The target is a bacterial tetratricopeptide repeat protein.

Target sequence: MSTETHTNASEEPVQASVSLGVADLLKEGDGLAREKKWSEALERYRAAVAFEPANAHIHFLIGSCHFKLNEGPQAREALFRAVSLDPANEKIRTWIYRITGMYPGGQVPEA

Starting nanobody, numbered sequentially along the chain: EVQLVESGGGVVQPGGSLRLSCVASRITSSIEYMAWYRQTPGNQRDWLATILGGGKKFYADSVKGRFTVSRDNAKNTVYLQMNSLRPEDTALYYCRDLLYDYWGQGTLVTVSS

Predicted starting complex, target first:
């Protein structure tokens, strides 16, 4: 099967350790976000996304931090990156509507 | 009405190049947030590239350095330049308007000797 292992060169970094580091960074970021320390949470999420740049959830978290910091352009960029990676994710679509007034797919979220 | 039309697919040898086009209706799309995907039979669509309103571009690792996304606002068109093509690039290629969630019908790329 040609998933992760065949994309590796023999000199690739240890992939299991990278995954564990991401989980810790996300836990720290989430804790900081609960305390409304958005800039500090963002630092953790940016470190996490460097290890998993195709992880839609991390891009979503980055976008929500930027929104809380009143950084509209950066929030939009992160959320659109997240929705390109996970196009059916309703939570991401709802946040795009909240920020732009336009719901991807042309429908207004219920509620 | 047709919102997005892909073209430029075809048969090419390994190492070759193709440029795909995605023409959008000005009534239904500003092409501000656009992405390219591809699909092989029996698999889900894989994300390849995204271009945002400020011109920022993002690529999947599998195509980084070989594929380039670009936009021509005057023609309401987004392009995917594909270089150094490999047999595993054989797929149906789709463009998508990320804001309005429109998909094109796809254009077939076949890379074979």
């Amino acid at each position: 099967m040609s998933t992760e292992t065949h994309t590796n060169a023999s000199e690739e970094p240890v992939q299991a350790s990278v995954s564990l580091g991401v989980a810790d960074l996300l836990k720290e970021g989430d804790g900081l976000a609960r305390e409304k320390k958005w800039s500090e949470a963002l630092e953790r999420y940016r470190a996490a996304v460097a290890f998993e740049p195709a992880n839609a959830h991390i891009h979503f978290l980055i976008g929500s931090c930027h929104f809380k910091l009143n950084e509209g352009p950066q929030a939009r960029e992160a959320l659109f990156r997240a929705v390109s990676l996970d196009p059916a994710n309703e939570k991401i679509r709802t946040w795009i509507y909240r920020i732009t007034g336009m719901y991807p797919g042309g429908q207004v979220p219920e509620a | 009405e047709v919102q997005l039309v892909e073209s430029g697919g075809g048969v090419v040898q390994p190492g070759g190049s193709l440029r795909l086009s995605c023409v959008a209706s000005r009534i239904t799309s500003s092409i501000e947030y656009m992405a390219w995907y591809r699909q092989t039979p029996g698999n889900q669509r894989d994300w390849l590239a995204t271009i945002l309103g400020g011109g920022k571009k993002f690529y999947a690792d599998s195509v980084k350095g070989r594929f380039t996304v670009s936009r021509d606002n005057a023609k309401n068109t987004v392009y995917l330049q594909m270089n150094s093509l490999r047999p595993e690039d054989t797929a149906l290629y789709y463009c998508r308007d990320l804001l309005y969630d429109y998909w094109g019908q796809g254009t077939l790329v076949t890379v074979s000797s």

All structures and binding outcomes here are computed predictions, not laboratory measurements.

Does changing the binder's tyrosine 33 to phenylalanine, phenylalanine 58 to leucine, leucine 98 to asparagine and tyrosine 100 to valine favour predicted binding or disfavour it? It strongly disfavours it, and the mutant cannot be placed reliably on the target. In the parent (the best design so far), these residues cover the target's Phe80, Arg81, Val83 and Met102. Smaller or more polar replacements may cover that surface poorly, but no single substitution can be blamed.

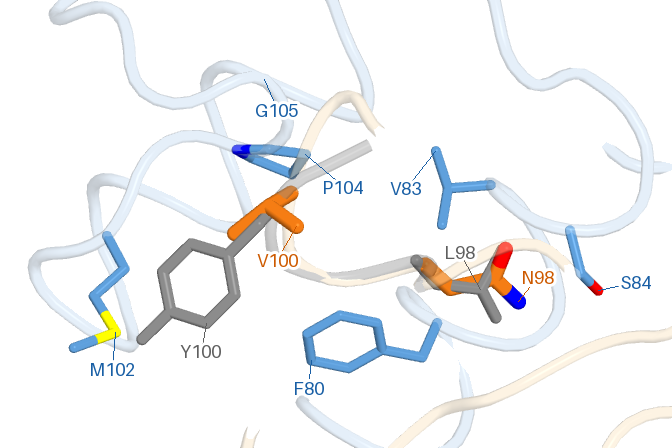
Leucine 98 to asparagine and tyrosine 100 to valine, overlaid on the parent's pose near the target's Phe80, Val83 and Met102, with old side chains gray, new ones orange and target residues blue. Throughout, dashed lines are the polar contacts of just the one model drawn; only those that persist from model to model count as bonds in the text.

Does leucine 99 to phenylalanine, in CDR3, make the nanobody a weaker binder? No, predicted binding is about the same, so the parent stays. The leucine lies against the target's Phe80 and Met102, while the ring keeps only Phe80. Elsewhere, the binder's Lys56 gains packing with the target's Glu77.

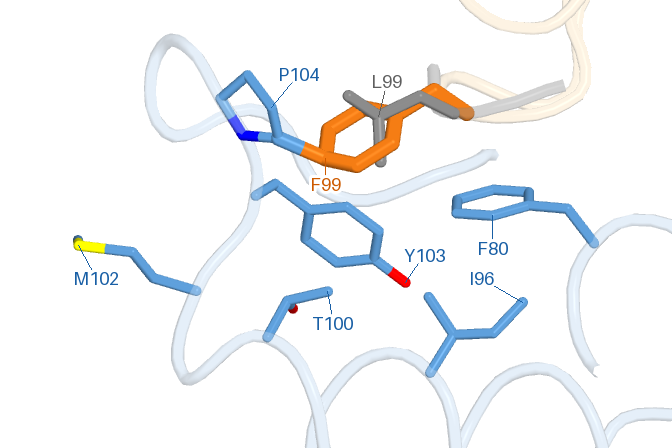
Leucine 99 to phenylalanine, with the target's Phe80, Ile96 and Met102.

Would swapping the parent for the glycine 53 to isoleucine mutant improve predicted binding? Yes, and it becomes the new parent. Neither residue at this CDR2 position makes lasting contact with the target, but the binder's Lys56 and Phe58 now pack against the target's Glu77. Replacing a flexible glycine may steady the loop, an indirect effect that the contacts cannot confirm.

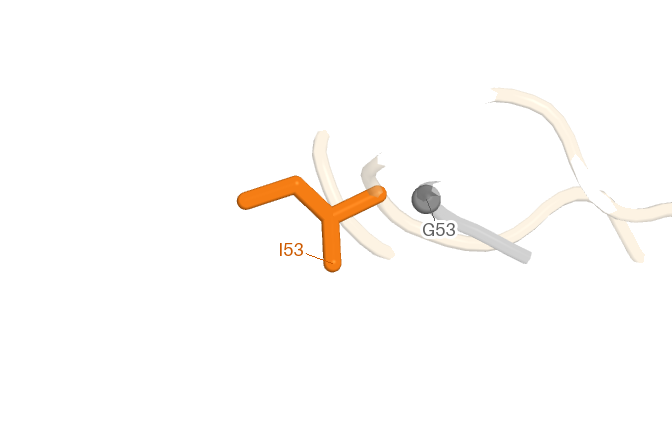
Glycine 53 to isoleucine, with no target residue close enough to draw.

Is there any predicted binding penalty from leucine 99 to valine? None, and no bonus either, so the parent is kept. The shorter side chain still reaches the target's Phe80 and Met102, although the binder's Tyr100 loses its backbone hydrogen bond to the target's Gly105. A compact hydrophobic residue seems sufficient here.

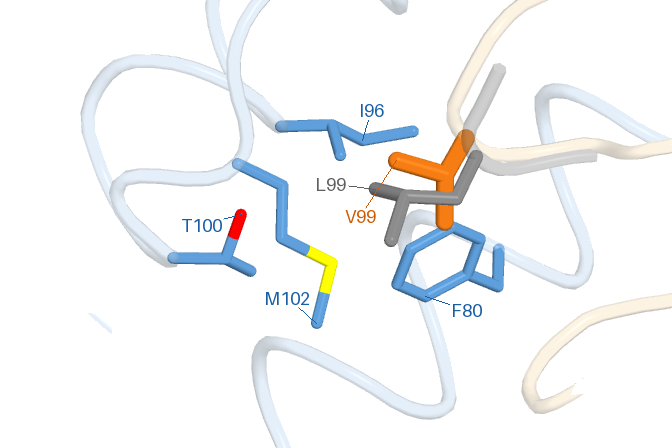
Leucine 99 to valine, with the target's Phe80, Ile96, Thr100 and Met102.

Is the phenylalanine 58 to glutamine mutant a poorer binder than the parent? Yes, it is predicted to be far poorer, with no dependable binding pose. The CDR2 ring rests against the target's helical Glu77 and Arg81. Although both are charged, their side chains have hydrocarbon stretches, which probably suit a flat nonpolar ring better than a flexible amide.

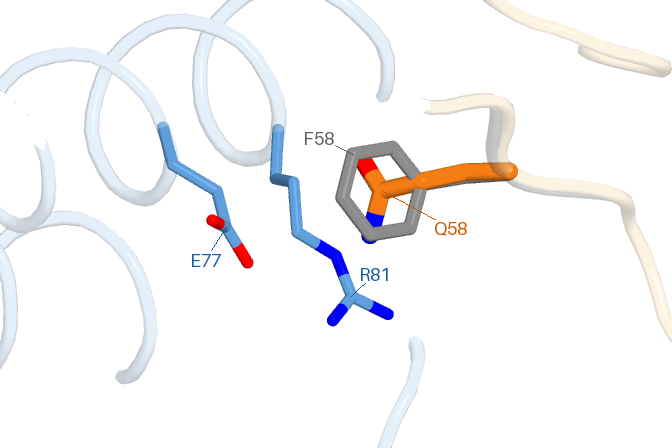
Phenylalanine 58 to glutamine, overlaid on the parent's pose beside the target's Glu77 and Arg81.

Do lysine 56 to leucine, lysine 57 to leucine, tyrosine 100 to arginine and aspartate 101 to glycine together favour binding or disfavour it? They heavily disfavour it in the prediction, leaving the pose uncertain. The binder gives up salt bridges from Lys56 to the target's Glu77 and from Asp101 to the target's Arg93, along with the ring that packs on the target's Met102. The binder's Lys57 has no stable contact to lose. Which substitution does the harm is unresolved.

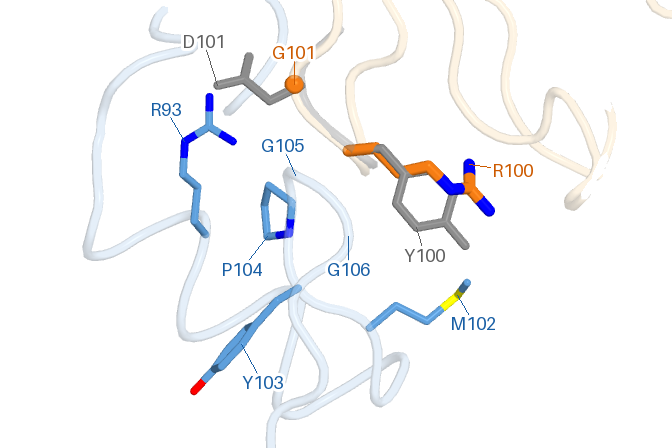
Tyrosine 100 to arginine and aspartate 101 to glycine, overlaid on the parent's pose near the target's Arg93, Met102 and Gly105.

Does arginine 96 to methionine, in CDR3, weaken binding? Yes, the mutant is predicted to be weaker, and its position on the target becomes unclear. The arginine touches the target's Pro87 and sits near the like-charged Arg93. Removing that repulsion might be expected to help, so the contacts do not explain the loss.

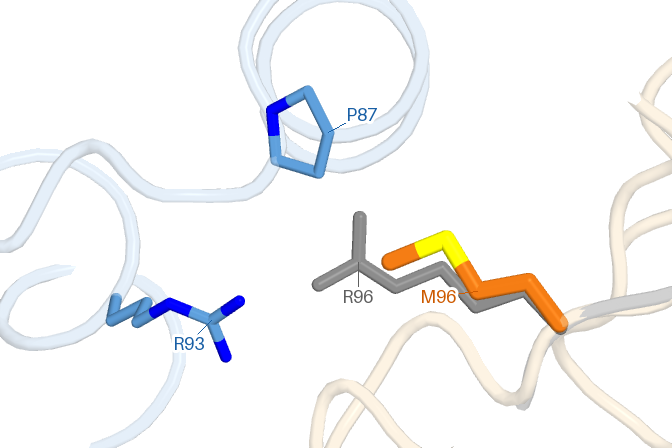
Arginine 96 to methionine, overlaid on the parent's pose near the target's Pro87 and Arg93.

Would replacing the parent with the leucine 99 to tryptophan mutant be an improvement? No, it is a predicted setback, and no trustworthy pose emerges. Leucine fits against the target's Phe80 and Met102. Since valine and phenylalanine are tolerated, the larger double ring may exceed the room available.

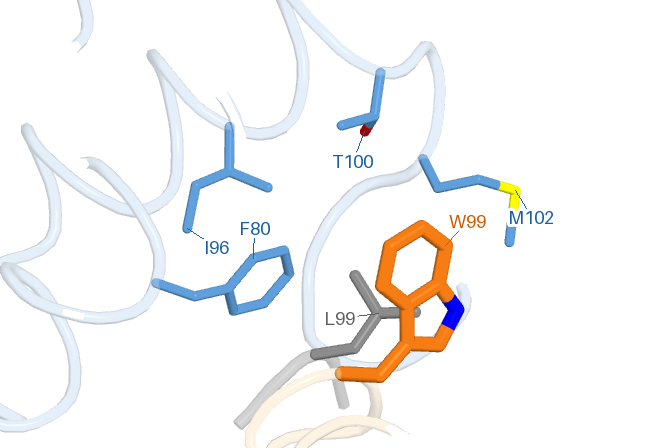
Leucine 99 to tryptophan, with the target's Phe80, Ile96, Thr100 and Met102.

Does tyrosine 33 to threonine carry a binding penalty? Yes, a large predicted one, with the pose left in doubt. In the parent, this CDR1 ring packs against the target's Phe80. Threonine keeps a hydroxyl but probably lacks the reach and broad surface to cover an aromatic partner.

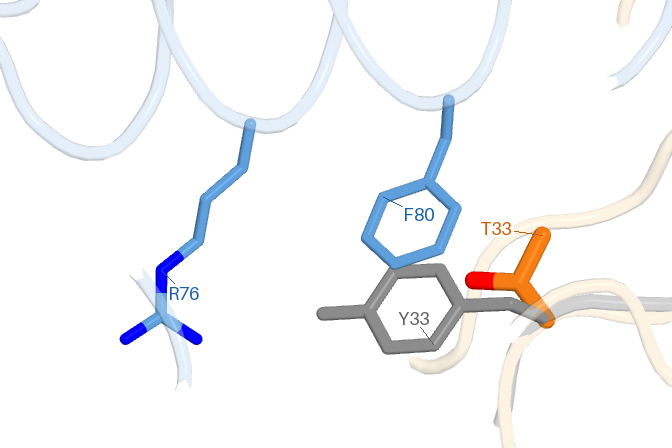
Tyrosine 33 to threonine, overlaid on the parent's pose beside the target's Arg76 and Phe80.

Is a mutant with leucine 52 to lysine, lysine 56 to tryptophan, leucine 98 to phenylalanine and tyrosine 100 to aspartate a poorer binder than the parent? Yes, a much poorer one by prediction, without a convincing pose. The binder's Leu52 and Lys56 normally meet the target's Glu77, Leu98 meets its Phe80 and Val83, and Tyr100 meets its Met102. Added bulk and charges at packing positions could each interfere, and their effects cannot be separated.

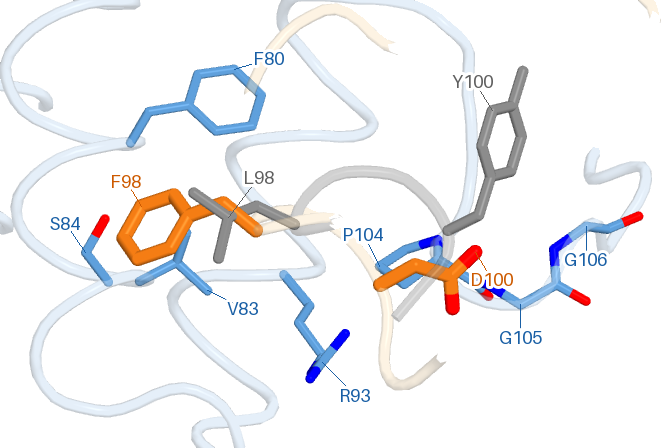
Leucine 98 to phenylalanine and tyrosine 100 to aspartate, overlaid on the parent's pose near the target's Phe80, Val83 and Pro104.

Does aspartate 101 to glycine, on its own, favour binding or disfavour it? It is predicted to favour it, and this mutant becomes the parent. The salt bridge to the target's Arg93 disappears, as glycine only grazes that residue. However, the binder's framework Tyr37 and Trp103 gain packing on the target's Pro87. The binder's Tyr100 picks up the target's Pro104 while losing Met102 and the backbone bond to Gly105. Glycine may let CDR3 settle differently, with the new packing worth more than the charge pair.

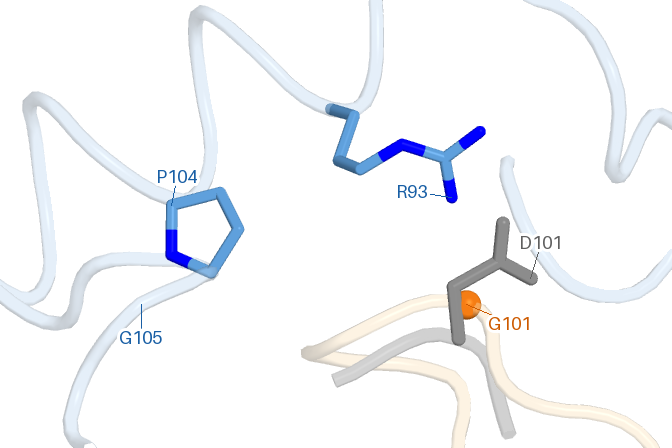
Aspartate 101 to glycine, with the target's Arg93, Pro104 and Gly105.

Does tyrosine 33 to leucine make this a weaker binder? Yes, far weaker in the prediction, which finds no reliable pose. Leucine is hydrophobic but lacks the flat ring that lies on the target's Phe80, so nonpolar character alone appears insufficient.

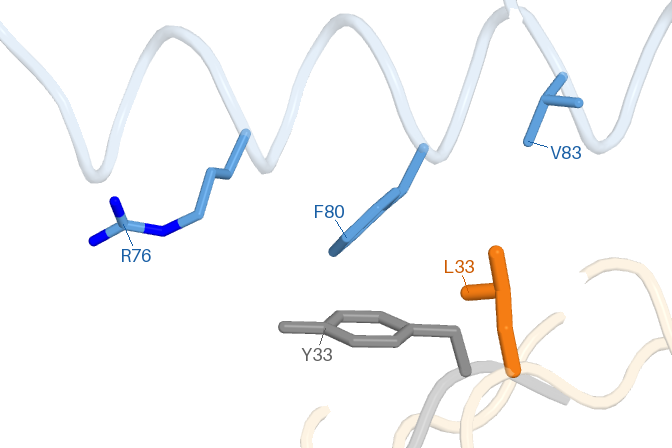
Tyrosine 33 to leucine, with the target's Arg76, Phe80 and Val83.

Would trading the parent for the tyrosine 33 to histidine mutant improve binding? No, it is a large predicted setback, and the pose is again unresolved. Histidine offers the target's Phe80 a ring, but a smaller, more polar one. Taken with threonine and leucine, this suggests a need for a large aromatic side chain.

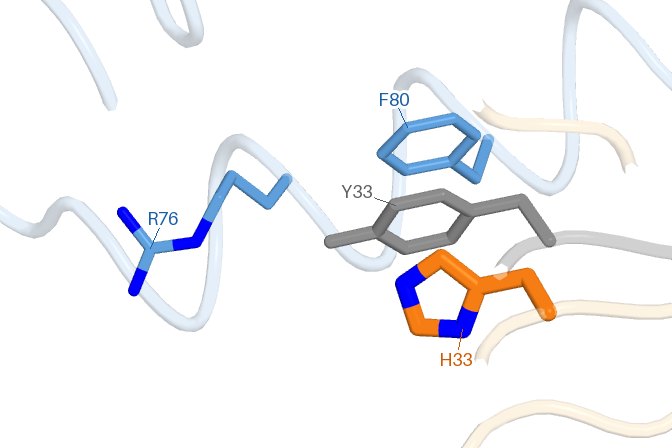
Tyrosine 33 to histidine, with the target's Arg76 and Phe80.

Is there any binding penalty from combining isoleucine 31 to threonine, lysine 56 to valine, arginine 96 to methionine and leucine 99 to valine? None; the prediction is a bonus, and all four pass into the new parent. The binder's Val99 keeps the target's Phe80, Tyr97 and Met102 and adds Ile96. Its backbone hydrogen bond moves from the target's Tyr97 to Arg93, which the backbone of the binder's Leu98 now bonds to as well. The binder's Met96 keeps packing on the target's Pro87, shedding both a hydrogen bond there and the like-charge clash with Arg93.

The binder's Val56 touches the target's Glu77 without a salt bridge, while position 31 still has no steady contact. Closer CDR3 packing may explain the gain, but no substitution earns sole credit. In an earlier parent, Met96 alone hurts and Val99 alone is neutral, so context seems to matter.

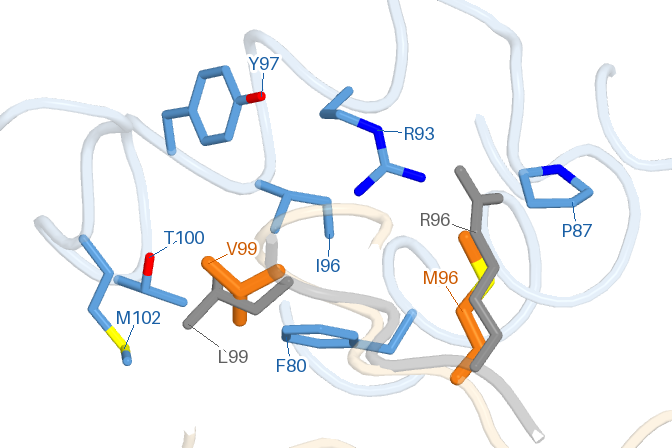
Leucine 99 to valine and arginine 96 to methionine, with the target's Phe80, Pro87, Arg93, Ile96 and Tyr97.

Is a mutant with glutamate 32 to tyrosine, valine 56 to leucine, valine 99 to phenylalanine and tyrosine 100 to leucine a poorer binder than the parent? Yes, it is predicted to be poorer. The binder's Phe99 leaves the target's Phe80 and Ile96 and reaches toward Tyr103 and Pro104, while the binder's Leu98 also loses Phe80. The new Leu56 and Leu100 only brush the target, and Tyr32 finds no steady partner. Thinner coverage of the target's Phe80 may contribute, though no one substitution is isolated.

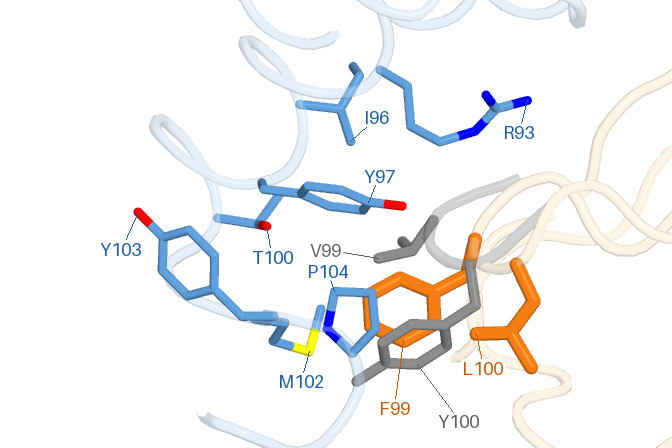
Valine 99 to phenylalanine and tyrosine 100 to leucine, with the target's Ile96, Tyr97, Met102 and Pro104.

Does phenylalanine 58 to tyrosine favour binding or disfavour it? The prediction disfavours it, so the parent stands. Tyrosine gains a hydrogen bond to the target's Glu77 and keeps Arg81, but loses Phe80. The binder's Tyr33 also slips off the target's Arg76 and Thr100, and Val99 off the target's Ile96. Accommodating the hydroxyl may cost more packing than its bond repays.

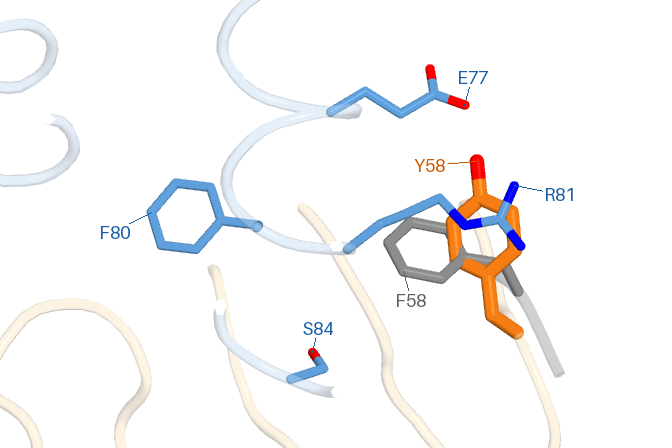
Phenylalanine 58 to tyrosine, with the target's Glu77, Phe80 and Arg81.

The best design overall carries Thr31, Ile53, Val56, Met96, Val99 and Gly101. It has a confidently modelled interface and is predicted to bind far better than the starting nanobody.

Final sequence: EVQLVESGGGVVQPGGSLRLSCVASRITSSTEYMAWYRQTPGNQRDWLATILIGGVKFYADSVKGRFTVSRDNAKNTVYLQMNSLRPEDTALYYCMDLVYGYWGQGTLVTVSS

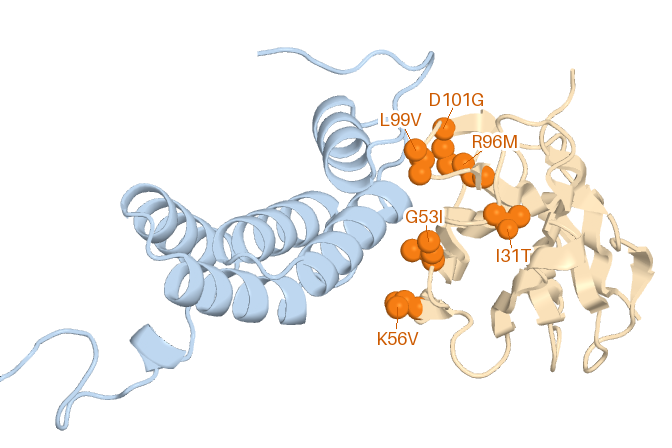
The final complex, with the target pale blue, the binder pale orange and side chains that differ from the start as orange spheres.

What does this target want from a binder? The predictions favour nonpolar coverage of its Phe80, supplied by the binder's Tyr33, Leu52, Phe58, Leu98 and Val99. They favour tyrosine at 33, phenylalanine at 58 and a modest hydrophobic residue at 99. The binder's Tyr37, Met96 and Trp103 cover the target's Pro87, and Tyr100 covers its Met102 and Pro104. Hydrogen bonds run from the binder's Tyr37 and Thr50 to the target's Ser84, and from the CDR3 backbone to its Arg93, although Tyr37 and Thr50 are never varied.

The predictions also favour isoleucine at binder position 53 and glycine at 101, probably for their effects on loop shape. They argue against smaller residues at 33, added polarity at 58 and tryptophan at 99, and against keeping a salt bridge or adding a hydrogen bond at the expense of packing.